Student: The target is a type II toxin-antitoxin system VapC family toxin from Bacteroidota, with this sequence: MYLLDTHTLLWYLEENAQLSPKVKKLIEHRICFVHIASFWEIAIKVSIGKLALTYTIDQMIAQLRKEAITILPISEKAIEVVKTLPLHHRDPFDRLLIAEAITQNYILLSIDIQIDPYPVQRIW

The starting design is a 63-residue minibinder: SVEMENLQVAGRASADYTSYLLKDGKLTPDKRRRLEKIRRDFQNARTVEEFEVAKADLKEALR

Where do they meet?

Tutor: Binder helix 1 runs along target M1, I31, F33, Q104 and Y106, reaching R65 and K66. Helix 2 touches target A68, and helix 3 lies against target residues from I27 to I31 and K66 to A68. All structures and binding changes here are computed predictions, with no laboratory measurement behind them. Each trial mutates the best binder so far, called the parent sequence.

Student: The first trial is E3->I, in helix 1, where the glutamate only grazes target M1. Is this variant predicted to bind the target worse?

Tutor: Yes, far worse. No reliable binding pose emerges, and so faint an original contact does not explain so large a loss.

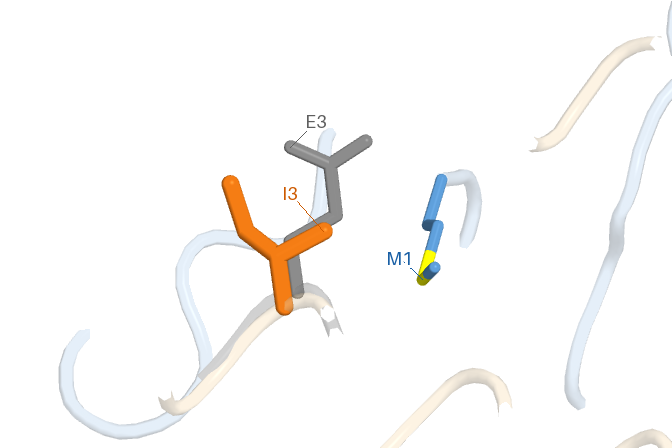
E3->I beside target M1, with the old side chain gray, the new one orange and target residues blue. Dashes in these pictures mark polar contacts in a single prediction; the text follows the consensus of the predictions, so the two can differ.

Student: Binder K59, in helix 3, packs against target E67, forms a salt bridge with it and hydrogen-bonds to the backbone of target E28. Is the target expected to be bound less tightly after K59->Y?

Tutor: Yes, much less tightly, and the binder cannot be placed with confidence. Tyrosine is neutral and less flexible, so it probably cannot replace a charged tip that links two parts of the target.

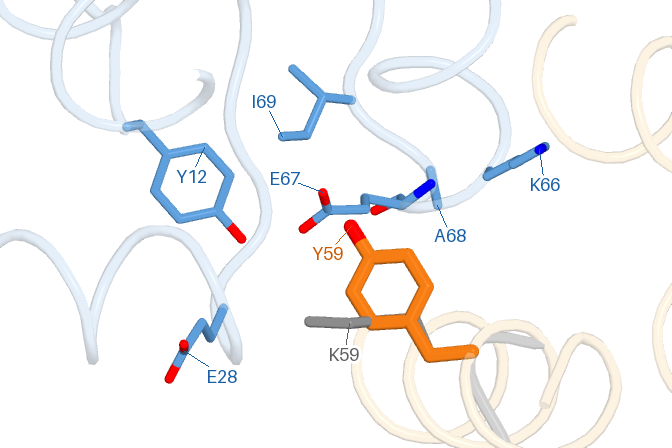
K59->Y with nearby target residues, including E28, K66 and E67.

Student: Binder Y17, in helix 1, rests on target R65 and K66. Binder K55, in helix 3, hydrogen-bonds to the target backbone at I27, R30 and E67 and lies against E67 and A68. True or false: Y17->H + K55->W would cost some predicted binding.

Tutor: True, binding is predicted to fall, and the pose shifts. H17 touches target R65, A68 and T70, hydrogen-bonding to T70 and the R65 backbone. W55 lies on target R30 and I31 and bonds to the A68 backbone. Among other changes, binder E5 gains a salt bridge to target K77, while binder V2 leaves target Q104 and binder N6 loses its bond to target Y106. The new contacts apparently fail to repay the old, though neither mutation can be blamed alone.

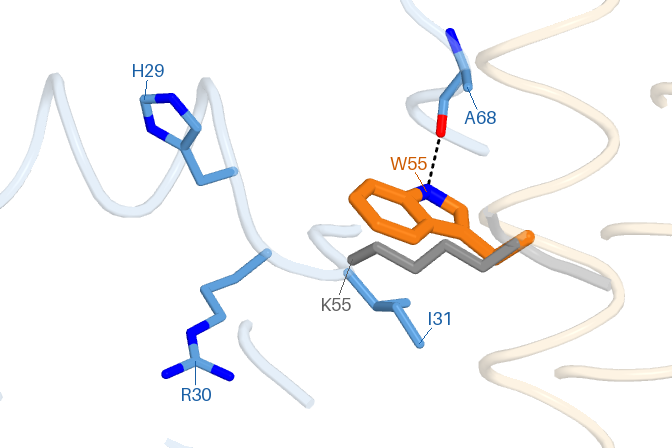
K55->W with target H29, R30, I31 and A68.

Student: Binder N6, in helix 1, sits against target M1 and Y106, hydrogen-bonding to Y106 and the Q104 backbone. Should we expect the N6->A variant to bind worse?

Tutor: Yes, far worse, with no dependable pose predicted. A methyl group cannot make the amide's hydrogen bonds, which likely anchor this end of the helix.

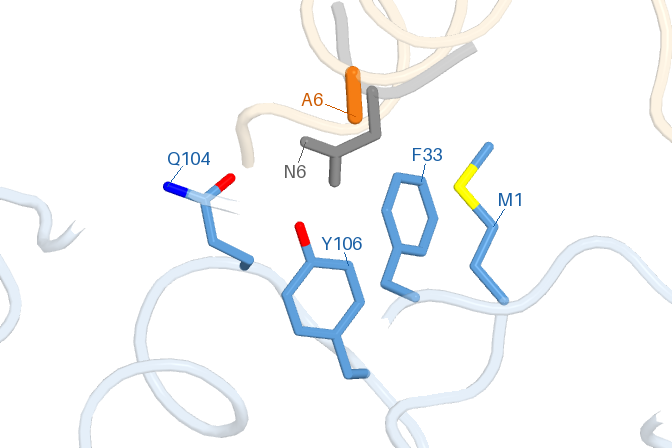
N6->A with target M1, F33, Q104 and Y106.

Student: One turn along, binder A10 nestles against target I31 and F33. Will the modelled binding be less tight after A10->V?

Tutor: Yes, much less tight, and the predicted placement becomes uncertain. The patch is hydrophobic, but branched valine may be too bulky for such a close approach, and it also suits helices less well than alanine.

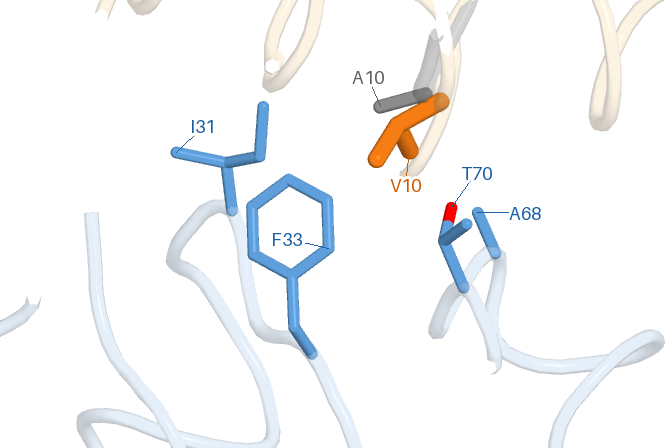
A10->V with target I31, F33, A68 and T70.

Student: Back to binder E3, with its faint touch on target M1. True or false: E3->P would cost the binder some predicted binding.

Tutor: True, the predicted loss is large, leaving no trustworthy pose. Proline can disturb a helix, but isoleucine also fares badly here, so losing glutamate may be the shared problem.

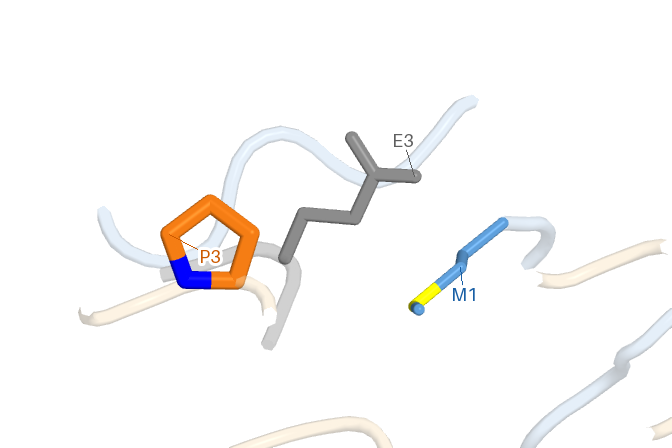
E3->P beside target M1.

Student: N6->F + F51->I replaces the asparagine bonded to target Q104 and Y106, plus a helix 3 ring resting on target I31 and A68. Is this variant predicted to bind worse?

Tutor: Yes, far worse, and its contacts cannot be assigned reliably. Losing the amide could be enough, judging by N6->A, so the effect of isoleucine at binder position 51 remains unknown.

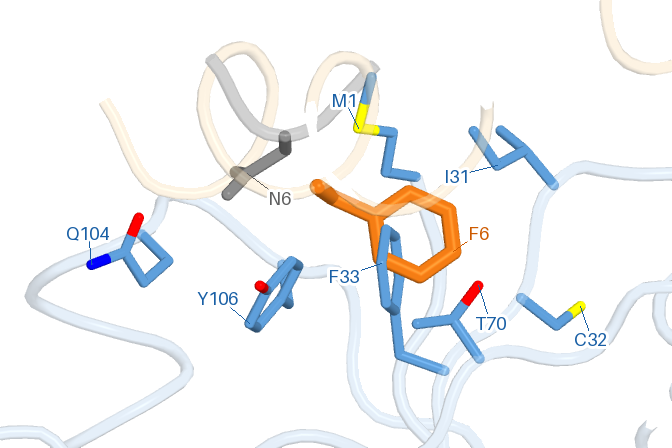
N6->F with surrounding target residues, including M1, F33, Q104 and Y106.

Student: Binder N6 bonds to target Q104 and Y106, and binder K55 to the target backbone at I27, R30 and E67. Is looser binding expected after N6->R + K55->Q?

Tutor: Yes, much looser, with no convincing arrangement predicted. Both replacements are polar, but arginine is much longer than asparagine, and glutamine lacks lysine's charge and reach. Either could break the hydrogen-bond geometry.

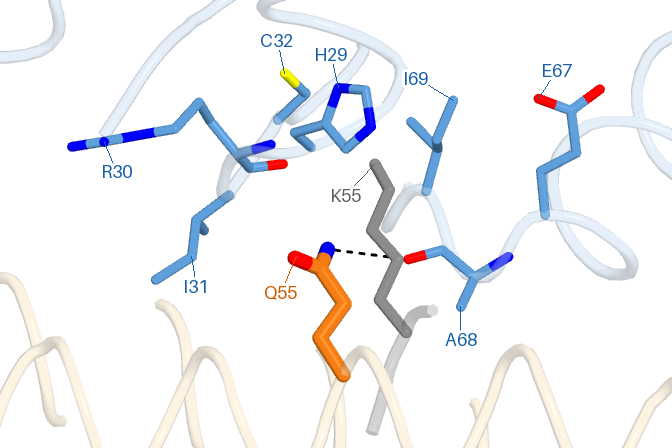
K55->Q with nearby target residues, including R30, E67 and A68.

Student: True or false: E3->A, trimming the glutamate that brushes target M1, would cost predicted binding.

Tutor: True, the predicted drop is large. A3 has no stable target contact, and the pose moves: binder N6 loses its bond to the target Q104 backbone, and binder K55 and K59 stop packing against target E67. Alanine is small and favors helices, so bulk or poor helix propensity seems an unlikely common cause at this position.

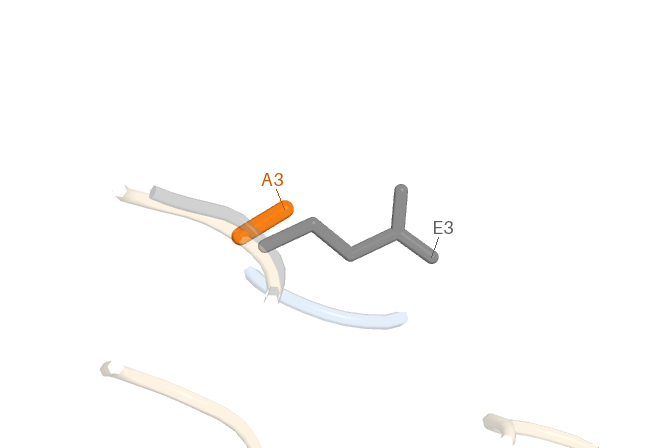
E3->A, with no target residue close enough to be drawn.

Student: Binder L7, in helix 1, lightly touches target M1 and I31, while binder L62, in helix 3, leans on target K66. Is the L7->E + L62->R variant expected to bind worse?

Tutor: Yes, far worse, and the prediction settles on no firm pose. Glutamate would bring charge toward a hydrophobic patch, and arginine would sit near a positive lysine. Both are plausible penalties, but this trial cannot separate them.

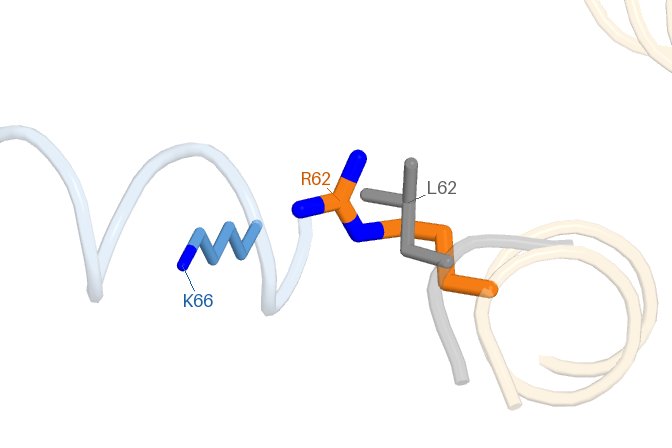
L62->R beside target K66.

Student: K55->E reverses the charge of the lysine bonded to the target backbone at I27, R30 and E67. Will the target be held less tightly in the prediction?

Tutor: Yes, much less tightly, with no credible pose computed. Backbone carbonyl oxygens need hydrogen-bond donors. Glutamate's side chain offers none, and target E67 may also repel it.

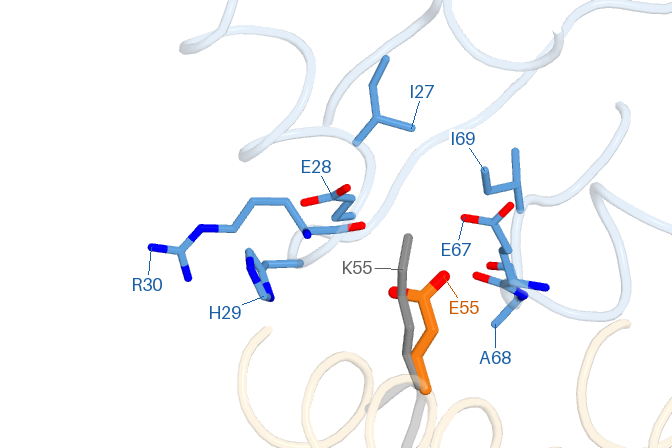
K55->E with nearby target residues, including I27, R30 and E67.

Student: Binder F51 covers target I31 and A68. True or false: F51->N alone would cost some predicted binding.

Tutor: True, a great deal of predicted binding is lost, and the binder's position is unresolved. A small polar amide probably cannot replace the ring's broad hydrophobic packing.

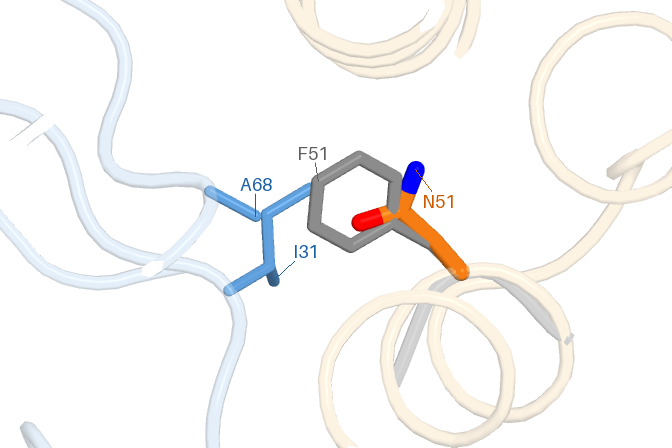
F51->N with target I31 and A68.

Student: K55->H puts a ring in place of the lysine that reaches the target backbone at I27, R30 and E67. Is this variant predicted to bind worse?

Tutor: Yes, far worse, again without a reliable pose. Histidine can donate hydrogen bonds, but it is shorter and mostly neutral, so it likely cannot gather those carbonyls as lysine does.

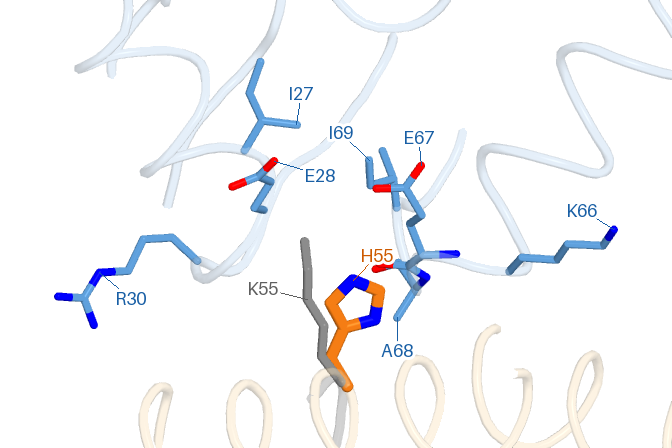
K55->H with surrounding target residues, including I27, R30, E67 and A68.

Student: Binder E52, in helix 3, packs and forms a salt bridge with target R30 and bonds to the target I31 backbone. Binder N6 holds target Q104 and Y106. Is weaker binding expected after N6->L + E52->W?

Tutor: Yes, far weaker, and the modelled pose is too uncertain to read. Leucine is near asparagine in size but lacks its hydrogen bonds, while tryptophan removes the salt bridge. The change at position 6 might suffice, so this does not show that E52 is needed.

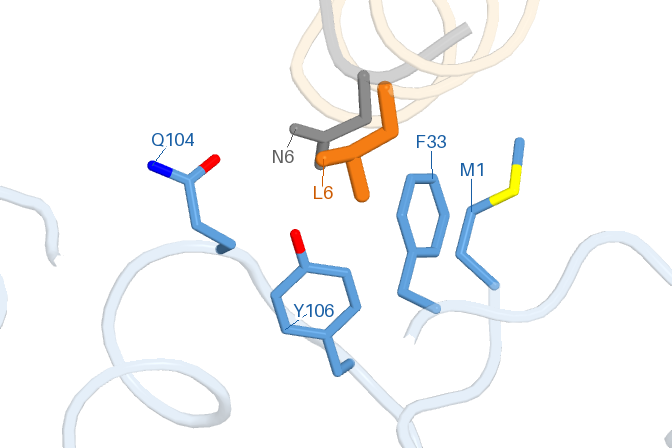
N6->L with target M1, F33, Q104 and Y106.

Student: True or false: E3->K, reversing the charge of the residue that skims target M1, would cost predicted binding.

Tutor: True, predicted binding falls steeply, with no clear pose. Isoleucine, proline, alanine and lysine all remove a negative charge, which might stabilize the start of helix 1 or attract the target from a distance. The direct contacts leave this unexplained.

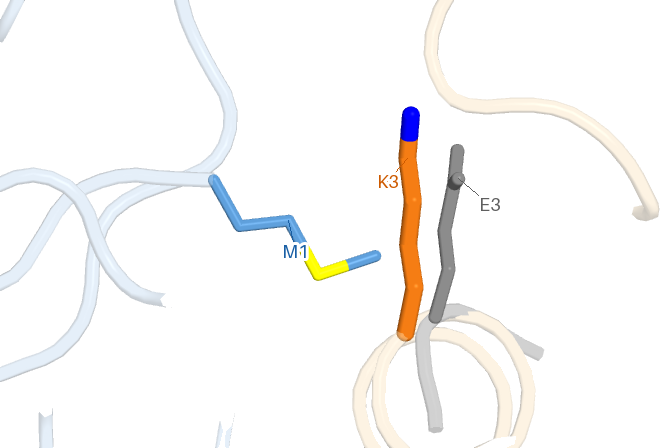
E3->K beside target M1.

Student: The parent sequence is still the starting design, whose V2, in helix 1, rests against target Q104. Is the V2->I variant expected to bind worse?

Tutor: No, it is predicted to bind better, and it becomes the parent sequence. I2 keeps the same partner, target Q104. Its extra carbon may fill that contact more fully while preserving valine's branched, nonpolar character.

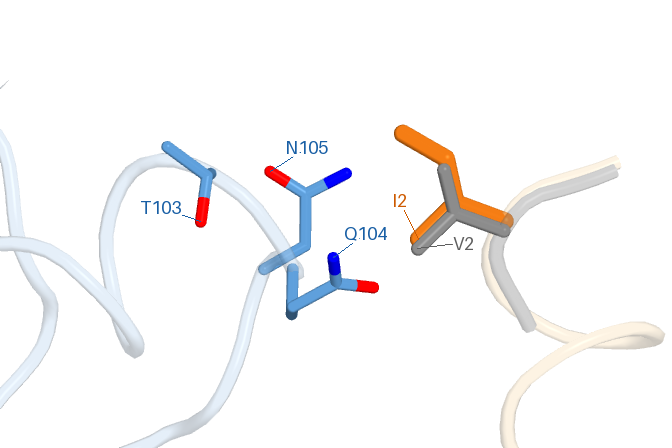
V2->I with target T103, Q104 and N105.

Student: In helix 3 of that parent sequence, V48 lies on target I31, and E52 pairs with target R30 and bonds to the I31 backbone. Will predicted binding be less tight after V48->P + E52->R?

Tutor: No, the prediction is tighter binding, so both mutations are kept. P48 only grazes target I31. R52 packs against target R30, but the salt bridge and backbone bond are gone, and like charges now sit close together. Binder L7 gains packing with target M1, while binder A10 loses it with target I31. These contacts do not readily explain the gain. Proline might settle the early part of helix 3, and arginines can stack, but neither mutation can take the credit alone.

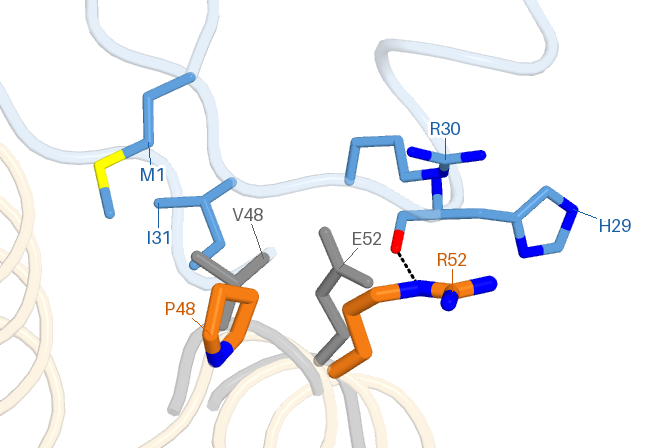
V48->P + E52->R with target M1, H29, R30 and I31.

Student: Which design is best overall?

Tutor: The one carrying V2->I + V48->P + E52->R. It is predicted to bind far better than the start, with a confidently modelled interface: SIEMENLQVAGRASADYTSYLLKDGKLTPDKRRRLEKIRRDFQNARTPEEFRVAKADLKEALR

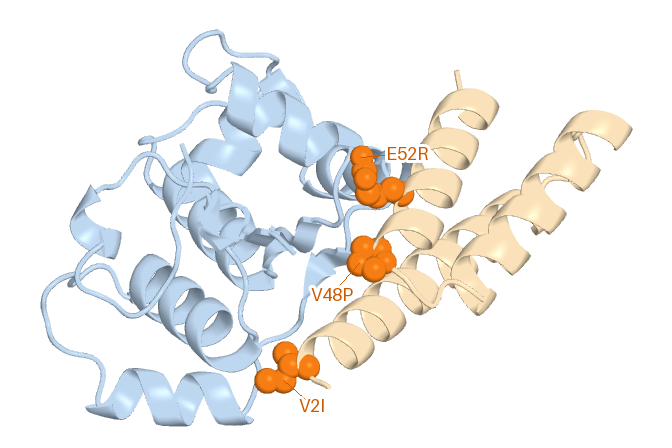
The final complex, with the target pale blue, the binder pale orange and the side chains from V2->I, V48->P and E52->R as orange spheres.

Student: What does this target want from a binder?

Tutor: The predictions favor precise polar anchors around a close hydrophobic fit. The anchors are a short amide at binder position 6, for target Q104 and Y106, and long, positive lysines at 55 and 59, for the target's exposed backbone oxygens and E67. The favored fit uses a small alanine at 10 against target F33 and phenylalanine at 51 over target I31 and A68.

Around these, the predictions favor isoleucine at binder position 2, and proline at 48 together with arginine at 52. Binder L7, A13, Y17, F42 and L62 add packing against target M1, T70, R65, A68 and K66 respectively, though no trial isolates their roles.

The predictions argue against replacing the anchors, putting a branched residue at 10 or making 51 small and polar. They also favor keeping glutamate at 3, even though it hardly meets the target.